# Tuning a nanobody against an Imm30 family immunity protein

A phenylalanine projects from a helix of the target, with a histidine beside it and a glutamate one turn away. This mix of oily and polar side chains belongs to an Imm30 family immunity protein from Psychrobacillus, and the binder placed against it is a 125-residue nanobody (VHH).

Target sequence: MNVRSELKKIYSNRLLQSPTEVSEFEKALDNLINLGKTSIITELCMVFDDDTERYEVMFGLVHGIEHLYKESIEEGVYLIALAVPSIIDRAREWMEVLHFRILNHEQVRSIYANELTK

Starting nanobody: QVQLQESGGGTVQPGGSLKLSCSAAPERTFDIFLMGWFRQAPGQEREFVAGIGWSGGRTYYADSVKGRFTISRDNAMNAVYLQMNSVKAEDTAVYYCAALALDRGSGRVPLAFYWGQGTQVTVSS

The two are predicted to dock like this:
């Protein structure tokens, strides 16, 4: 598996403007999520874009990231937080979606608040 | 740093209403990403109540308060408000204003929670 290549592919197709972009995005997403590596979560977050034309397809990325962090919640939510500064101007709405899903999840929210409270 | 100041806490009867306010004073290099309210009853963990996105204005609520509480904001004043209606005994807690903010002035741009001192809400008959 060439992780860098799959990350480039999912990013290049993130606007989901055609059936081809949707197909390439979903194939790359499936390949990346099937690796099962929490460590790629920050790079996956870089794929979000508020200009995407297919909200329902991009929501698959939210679910994929949540799947990946189940094995290591503390590490996963920290990696999400690390992405925010780099993408907040491009993907603020998607970062809000992801963060409020964390805050509404009983198990995850206290871990997240503790990780980010000094 | 982001300094947060809550106000509006007090005693209210069951079924009544109360409005909490929080103003944020971020240092120049800080950008607020999210603001919201948490609460903590004695012997319990701090729990999420309501949140609001700072740019898009999306609101989020814990299930226990949906339909009863409303969060709103004034971005010009860096303020958020929590309108608490139909209050119940289980709403008794210290309510904390929280901001999730970025420090863009550091060599790293860390995202962190900043907390107010808390304001007591007591629901008593």
């Amino acid at each position: 598996m060439n992780v860098r290549s799959e990350l480039k592919k999912i990013y290049s197709n993130r606007l989901l403007q055609s059936p081809t972009e949707v197909s390439e995005f979903e194939k790359a997403l499936d390949n990346l999520i099937n690796l099962g590596k929490t460590s790629i979560i920050t790079e996956l977050c870089m794929v979000f874009d508020d200009d995407t034309e297919r909200y329902e397809v991009m929501f698959g990325l939210v679910h994929g990231i949540e799947h990946l962090y189940k094995e290591s919640i503390e590490e996963g939510v920290y990696l999400i937080a690390l992405a925010v500064p780099s993408i907040i101007d491009r993907a603020r709405e998607w970062m809000e979606v992801l963060h409020f899903r964390i805050l509404n999840h009983e198990q995850v929210r206290s871990i997240y608040a503790n990780e980010l409270t000094k | 740093q982001v300094q947060l100041q809550e106000s509006g806490g007090g005693t209210v009867q069951p079924g009544g209403s109360l409005k909490l306010s929080c103003s944020a004073a971020p240092e120049r290099t800080f950008d607020i990403f999210l603001m919201g309210w948490f609460r903590q009853a004695p012997g319990q963990e701090r729990e999420f109540v309501a949140g609001i996105g700072w740019s898009g204005g999306r609101t989020y609520y814990a299930d226990s308060v949906k339909g009863r509480f409303t969060i709103s904001r004034d971005n010009a004043m860096n303020a958020v408000y929590l309108q608490m209606n139909s209050v119940k005994a289980e709403d008794t807690a210290v309510y904390y204003c929280a901001a999730l903010a970025l420090d863009r002035g550091s060599g790293r741009v860390p995202l962190a929670f900043y907390w107010g001192q808390g304001t007591q809400v007591t629901v008593s008959s």

All structures here are computed, so read every effect on binding as a prediction rather than a measurement. Residues are numbered sequentially along each chain, not by an antibody scheme.

At the start, binder F33 and L34 in CDR1 lie against target E96 and H99, while binder L34, F48 and Y60 gather around the phenylalanine, target F100. In CDR3, binder L111 and F113 rest on a hydrophobic stretch that includes target L116. Each design below is made from the best sequence so far, called the current lead, and compared with it.

## 1. G to S at position 56

The binder takes G to S at position 56, and predicted affinity increases relative to the starting nanobody. The CDR2 glycine only grazes target E96, whereas serine forms a hydrogen bond with it. A small hydroxyl suits a nearby carboxylate, which plausibly explains the gain. Elsewhere, binder F38 meets target L103 and binder R58 meets target E93, while binder L102 leaves target P85. This design becomes the current lead.

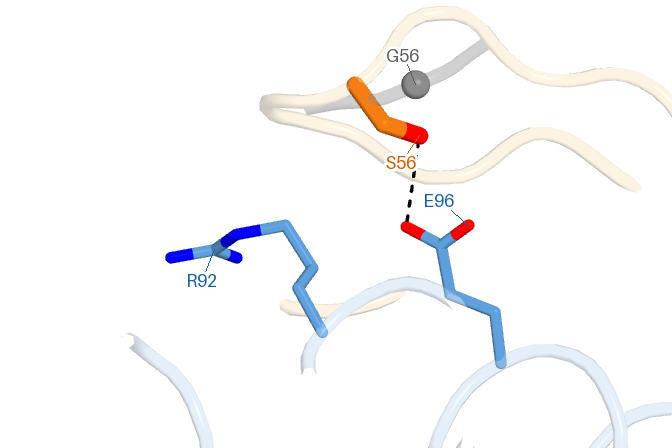
G to S at binder position 56, with the old residue in gray, the new one in orange, and target R92 and E96 in blue. Here and below, any dashes link polar atoms that lie close in one sampled model; the text goes by what most predictions agree on, which may be fewer bonds.

## 2. F to Y at position 113

The mutation modeled here is F to Y at position 113, and it appears to impair binding. The CDR3 phenylalanine nestles against target L103, A113 and L116, but tyrosine holds only L116. In the framework, binder F38 loses target L103, and binder R46 loses its backbone hydrogen bond to target R109. The added hydroxyl probably fits poorly among nonpolar side chains that offer it no partner. The current lead keeps F113.

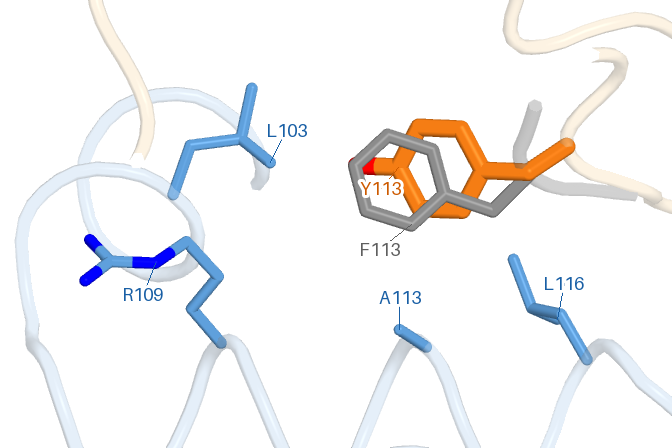
F to Y at binder position 113, shown with target L103, R109, A113 and L116.

## 3. Y to F at position 60

Binding is computed for Y to F at position 60, which neither helps nor hurts appreciably. Either ring at this CDR2 position lies against target E96, V97 and F100, suggesting that the tyrosine hydroxyl contributes little. Binder R58 gains a hydrogen bond to the backbone of target E93, without evident benefit. The current lead retains Y60.

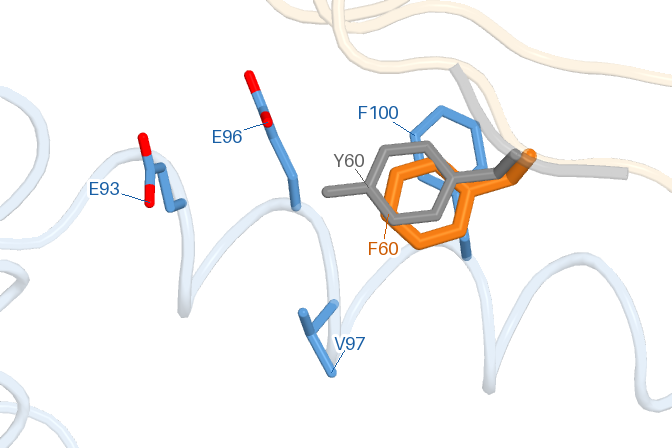
Y to F at binder position 60, shown with target E93, E96, V97 and F100.

## 4. G to V at position 53 and G to K at position 107

Together, G to V at position 53 and G to K at position 107 are predicted to be strongly unfavorable for binding. In CDR2, binder G53 skims target E96 and F100. Valine presses against E96, while the hydrogen bond from binder S56 to that glutamate disappears. Binder R58 also loses target E93, and binder F48 loses target L103.

Position 107, in CDR3, makes no lasting target contact as glycine or lysine. Crowding by the branched valine is a reasonable explanation, but replacing a glycine can also reshape a loop, and this pair cannot separate the effects. Neither mutation is kept.

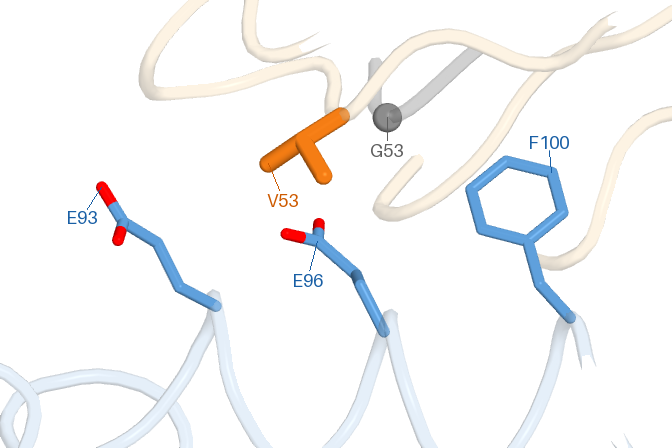
G to V at binder position 53, shown with target E93, E96 and F100.

## 5. G to R at position 53

Swapped into the current lead, G to R at position 53 severely impairs predicted binding. Arginine might seem a natural partner for target E96, which the glycine lightly brushes. However, the model gives no reliable placement for it, so there are no new contacts to interpret. One inference is that so long a side chain lacks room here, whatever its charge. Glycine stays.

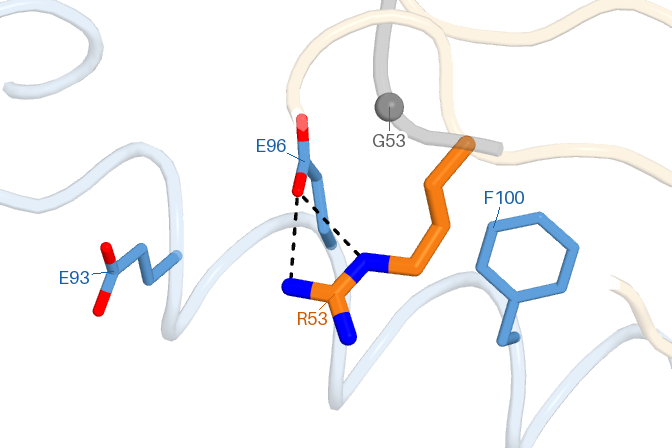
G to R at binder position 53, shown with target E93, E96 and F100.

## 6. L to A at position 34

The design with L to A at position 34 is expected to lose a great deal of affinity. The CDR1 leucine spans target E96, H99 and F100, while alanine reaches only F100. Binder F33 loses target V84 and binder F38 loses target R109, although binder L102 regains target P85. A methyl group probably supplies too little hydrophobic bulk beside the target's ring. The mutation is dropped.

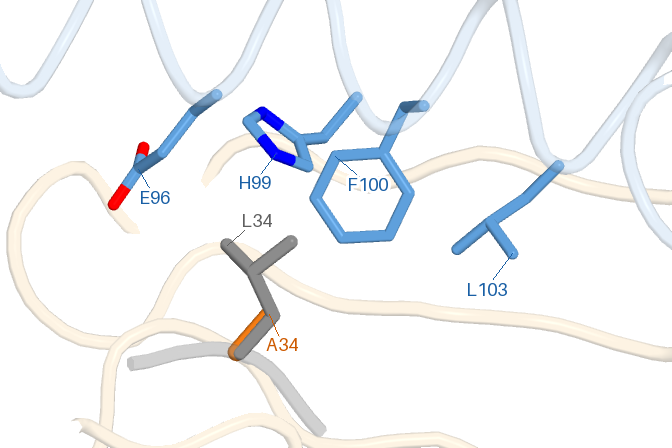
L to A at binder position 34, shown with target E96, H99, F100 and L103.

## 7. F to K at position 113

With F to K at position 113 on the binder, predicted affinity falls far below that of the current lead. Lysine still touches target A113 and L116 but gives up L103. Its charged tip is probably costly in this oily patch.

Other contacts shift too: binder F33 exchanges target V84 for R92, and binder R104 forms a salt bridge with target D89. The new bridge evidently does not compensate, and F113 remains.

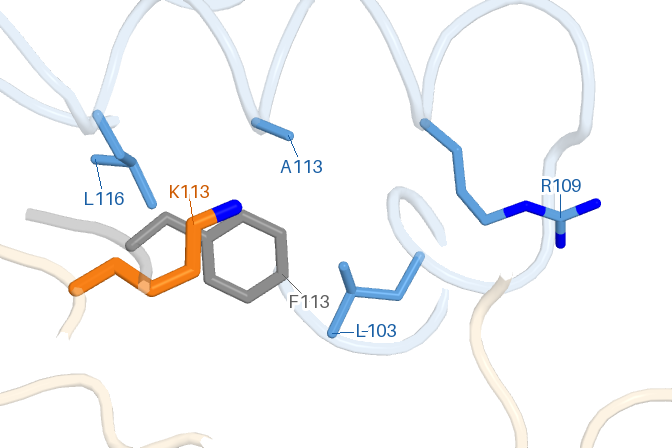
F to K at binder position 113, shown with target L103, R109, A113 and L116.

## 8. L to F at position 100

This model carries L to F at position 100, which appears to weaken binding. The binder's CDR3 leucine rests on target H99. The larger ring keeps that contact and extends to target L103, Y112 and L116, while binder R58 loses target E93.

The contacts alone do not explain the decline. A rigid ring may fit less comfortably than leucine even while touching more of the target. The current lead is unchanged.

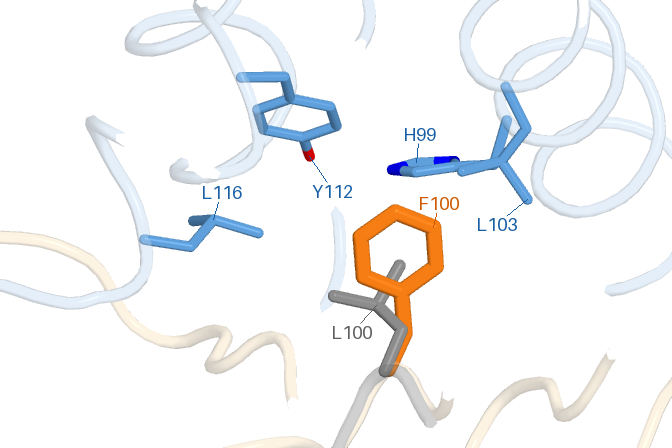
L to F at binder position 100, shown with target H99, L103, Y112 and L116.

## 9. P to D at position 110 and F to Y at position 113

Binding is modeled for P to D at position 110 with F to Y at position 113, and the pair hurts it badly. The CDR3 proline sits against target A81, L82 and P85, whereas aspartate finds no stable contact. Tyrosine touches target Y112 and L116 but loses the phenylalanine's hold on L103 and A113.

Tyrosine alone has a smaller predicted cost in design 2, so aspartate probably adds damage by replacing a rigid, nonpolar ring with a charge. Both mutations are discarded.

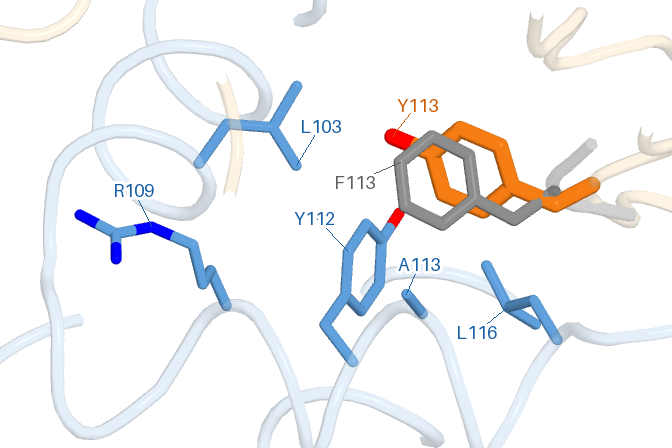
F to Y at binder position 113 in the paired design, shown with target L103, R109, Y112, A113 and L116.

## 10. L to W at position 100

L to W at position 100 is computed to be highly unfavorable for binding. Tryptophan touches target L103 but abandons H99, the leucine's partner. Binder F33 loses target V84, and binder F38 loses target R109. Binder R104 gains a salt bridge with target D89 but also approaches the like charge of target R92.

Read alongside design 8, this suggests a space that suits leucine and tolerates aromatic rings less as they grow. Leucine is retained.

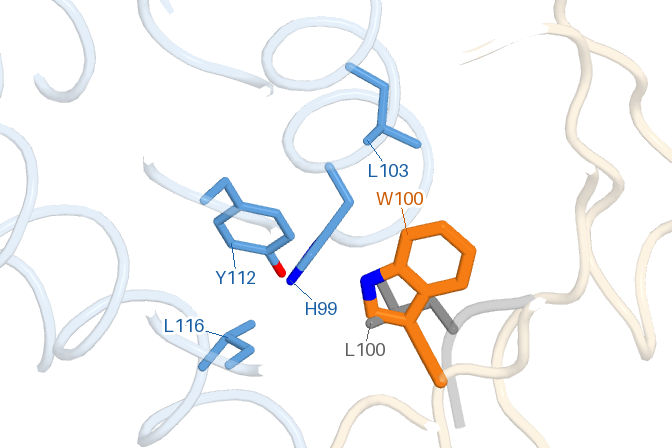
L to W at binder position 100, shown with target H99, L103, Y112 and L116.

## 11. G to S at position 53

Introduced into the current lead, G to S at position 53 impairs modeled binding. Where glycine makes only glancing contact, serine forms a hydrogen bond to target E96. However, binder S56 loses its own bond to E96, binder L34 loses target H99, and binder F33 loses target V84.

The new bond thus replaces an existing one and comes with poorer packing. Even a small side chain seems to disturb this spot, so G53 stays.

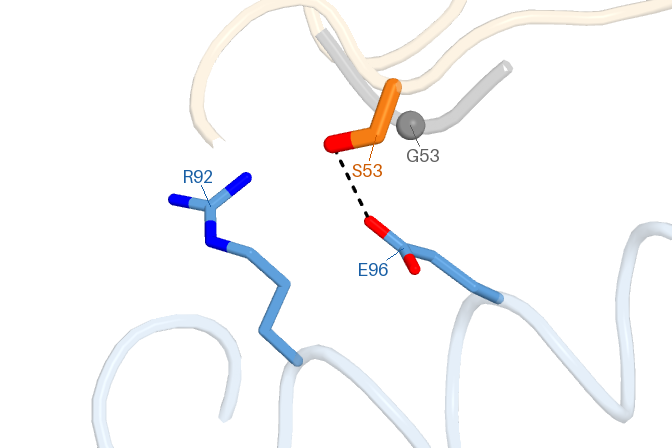
G to S at binder position 53, shown with target R92 and E96.

## 12. L to I at position 34 and Y to K at position 60

The design combining L to I at position 34 and Y to K at position 60 is predicted to gain affinity. Both new side chains lie against target F100. Position 34 gives up target E96 and H99, and position 60 gives up E96 and V97. Binder F33 also loses target V84, and binder F48 loses target F100, but binder R58 gains a salt bridge with target E96.

Unlike alanine, isoleucine preserves leucine's hydrophobic bulk, and lysine adds positive charge near an acidic patch. Those features and the salt bridge may outweigh the lost packing, though neither mutation can be credited alone. Both pass into the current lead.

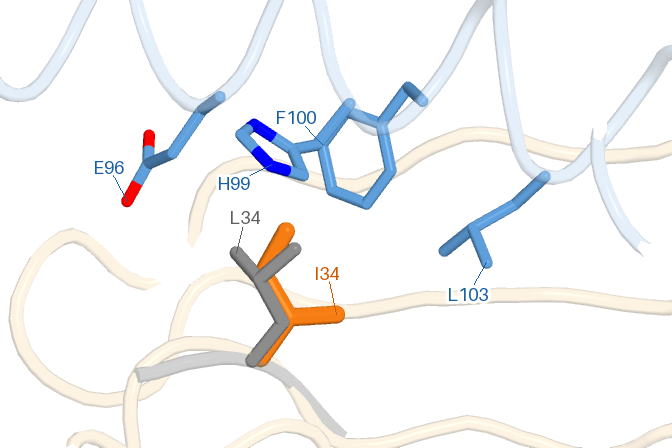
L to I at binder position 34, shown with target E96, H99, F100 and L103.

## 13. S to Y at position 56

The binder takes S to Y at position 56, and computed affinity decreases relative to the current lead. Tyrosine leans on target R92 and E93 but forfeits serine's hydrogen bond to E96. Both residues carry a hydroxyl, yet the ring probably holds it too far out for that partner. Serine is kept.

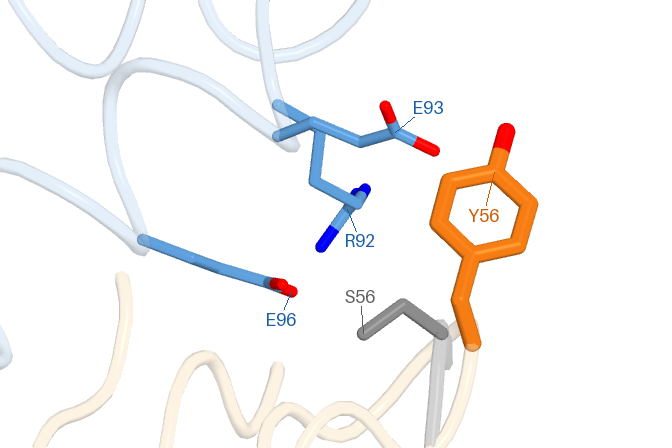
S to Y at binder position 56, shown with target R92, E93 and E96.

## 14. L to M at position 111

Here the modeled mutation is L to M at position 111, and it appears to enhance binding. Both side chains at this CDR3 position contact target A81, V84 and L116, so no new partner explains the gain. Unbranched, flexible methionine may simply follow the nonpolar surface more closely. M111 joins the current lead.

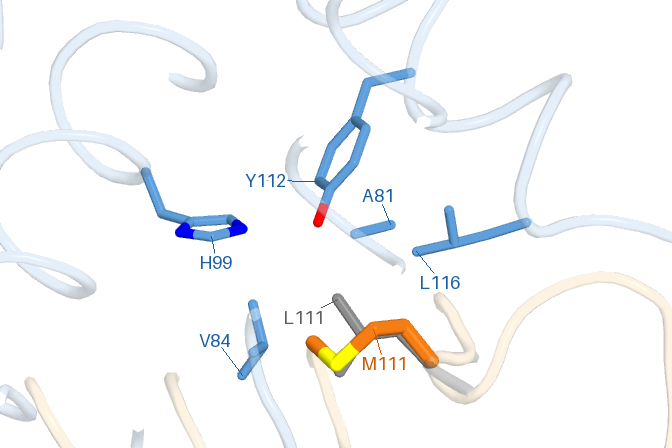
L to M at binder position 111, shown with target A81, V84, H99, Y112 and L116.

## 15. S to D at position 106 and F to D at position 113

Placed in the current lead, S to D at position 106 and F to D at position 113 sharply reduce predicted binding. Beforehand, binder S106 in CDR3 has no persistent target contact, while F113 covers target L103, A113 and L116. Neither aspartate can be positioned with confidence. Losing the nonpolar ring is a likely cause, given the other mutations at 113, but position 106 may contribute. Neither is carried forward.

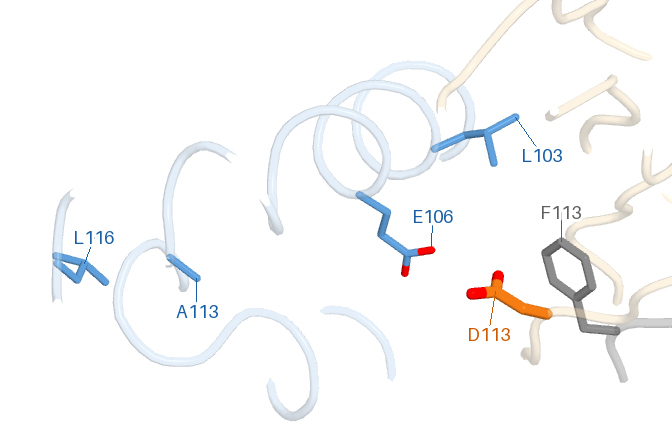
F to D at binder position 113, shown with target L103, E106, A113 and L116.

## What this target wants from a binder

Design 14 is the best overall, with a confidently modeled interface and far better predicted binding than the start. It carries L to I at position 34, G to S at position 56, Y to K at position 60 and L to M at position 111.

Final nanobody: QVQLQESGGGTVQPGGSLKLSCSAAPERTFDIFIMGWFRQAPGQEREFVAGIGWSSGRTKYADSVKGRFTISRDNAMNAVYLQMNSVKAEDTAVYYCAALALDRGSGRVPMAFYWGQGTQVTVSS

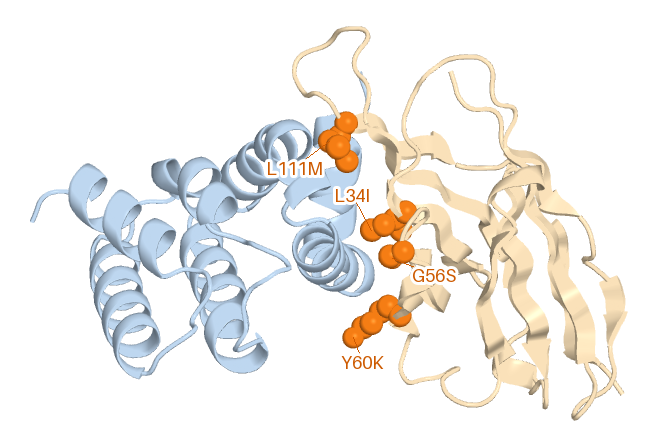
The final complex, with the target in pale blue, the binder in pale orange, and side chains that differ from the start as orange spheres.

The predictions favor nonpolar CDR3 side chains of the right shape: F113 against target L103, A113 and L116, M111 against target A81, V84 and L116, and L100 against target H99 and Y112. Binder P110, on target A81, L82 and P85, also seems worth keeping.

Around target F100 and the neighboring glutamates, they favor aliphatic bulk at binder position 34, glycine at 53, and a small hydrogen bond donor at 56. Position 60 accepts tyrosine or phenylalanine, or lysine when paired with I34. Binder R58 forms salt bridges with target E93 and E96, binder F33 covers target I88, M95, E96 and H99, and framework F38 and F48 meet target L103, although no mutation tests these residues.

The predictions argue against polar or charged groups at binder position 113, aromatic rings at 100, tyrosine at 56, alanine at 34, added bulk at 53 and, probably, aspartate at 110. Throughout, they favor weighing each new contact against whatever it displaces.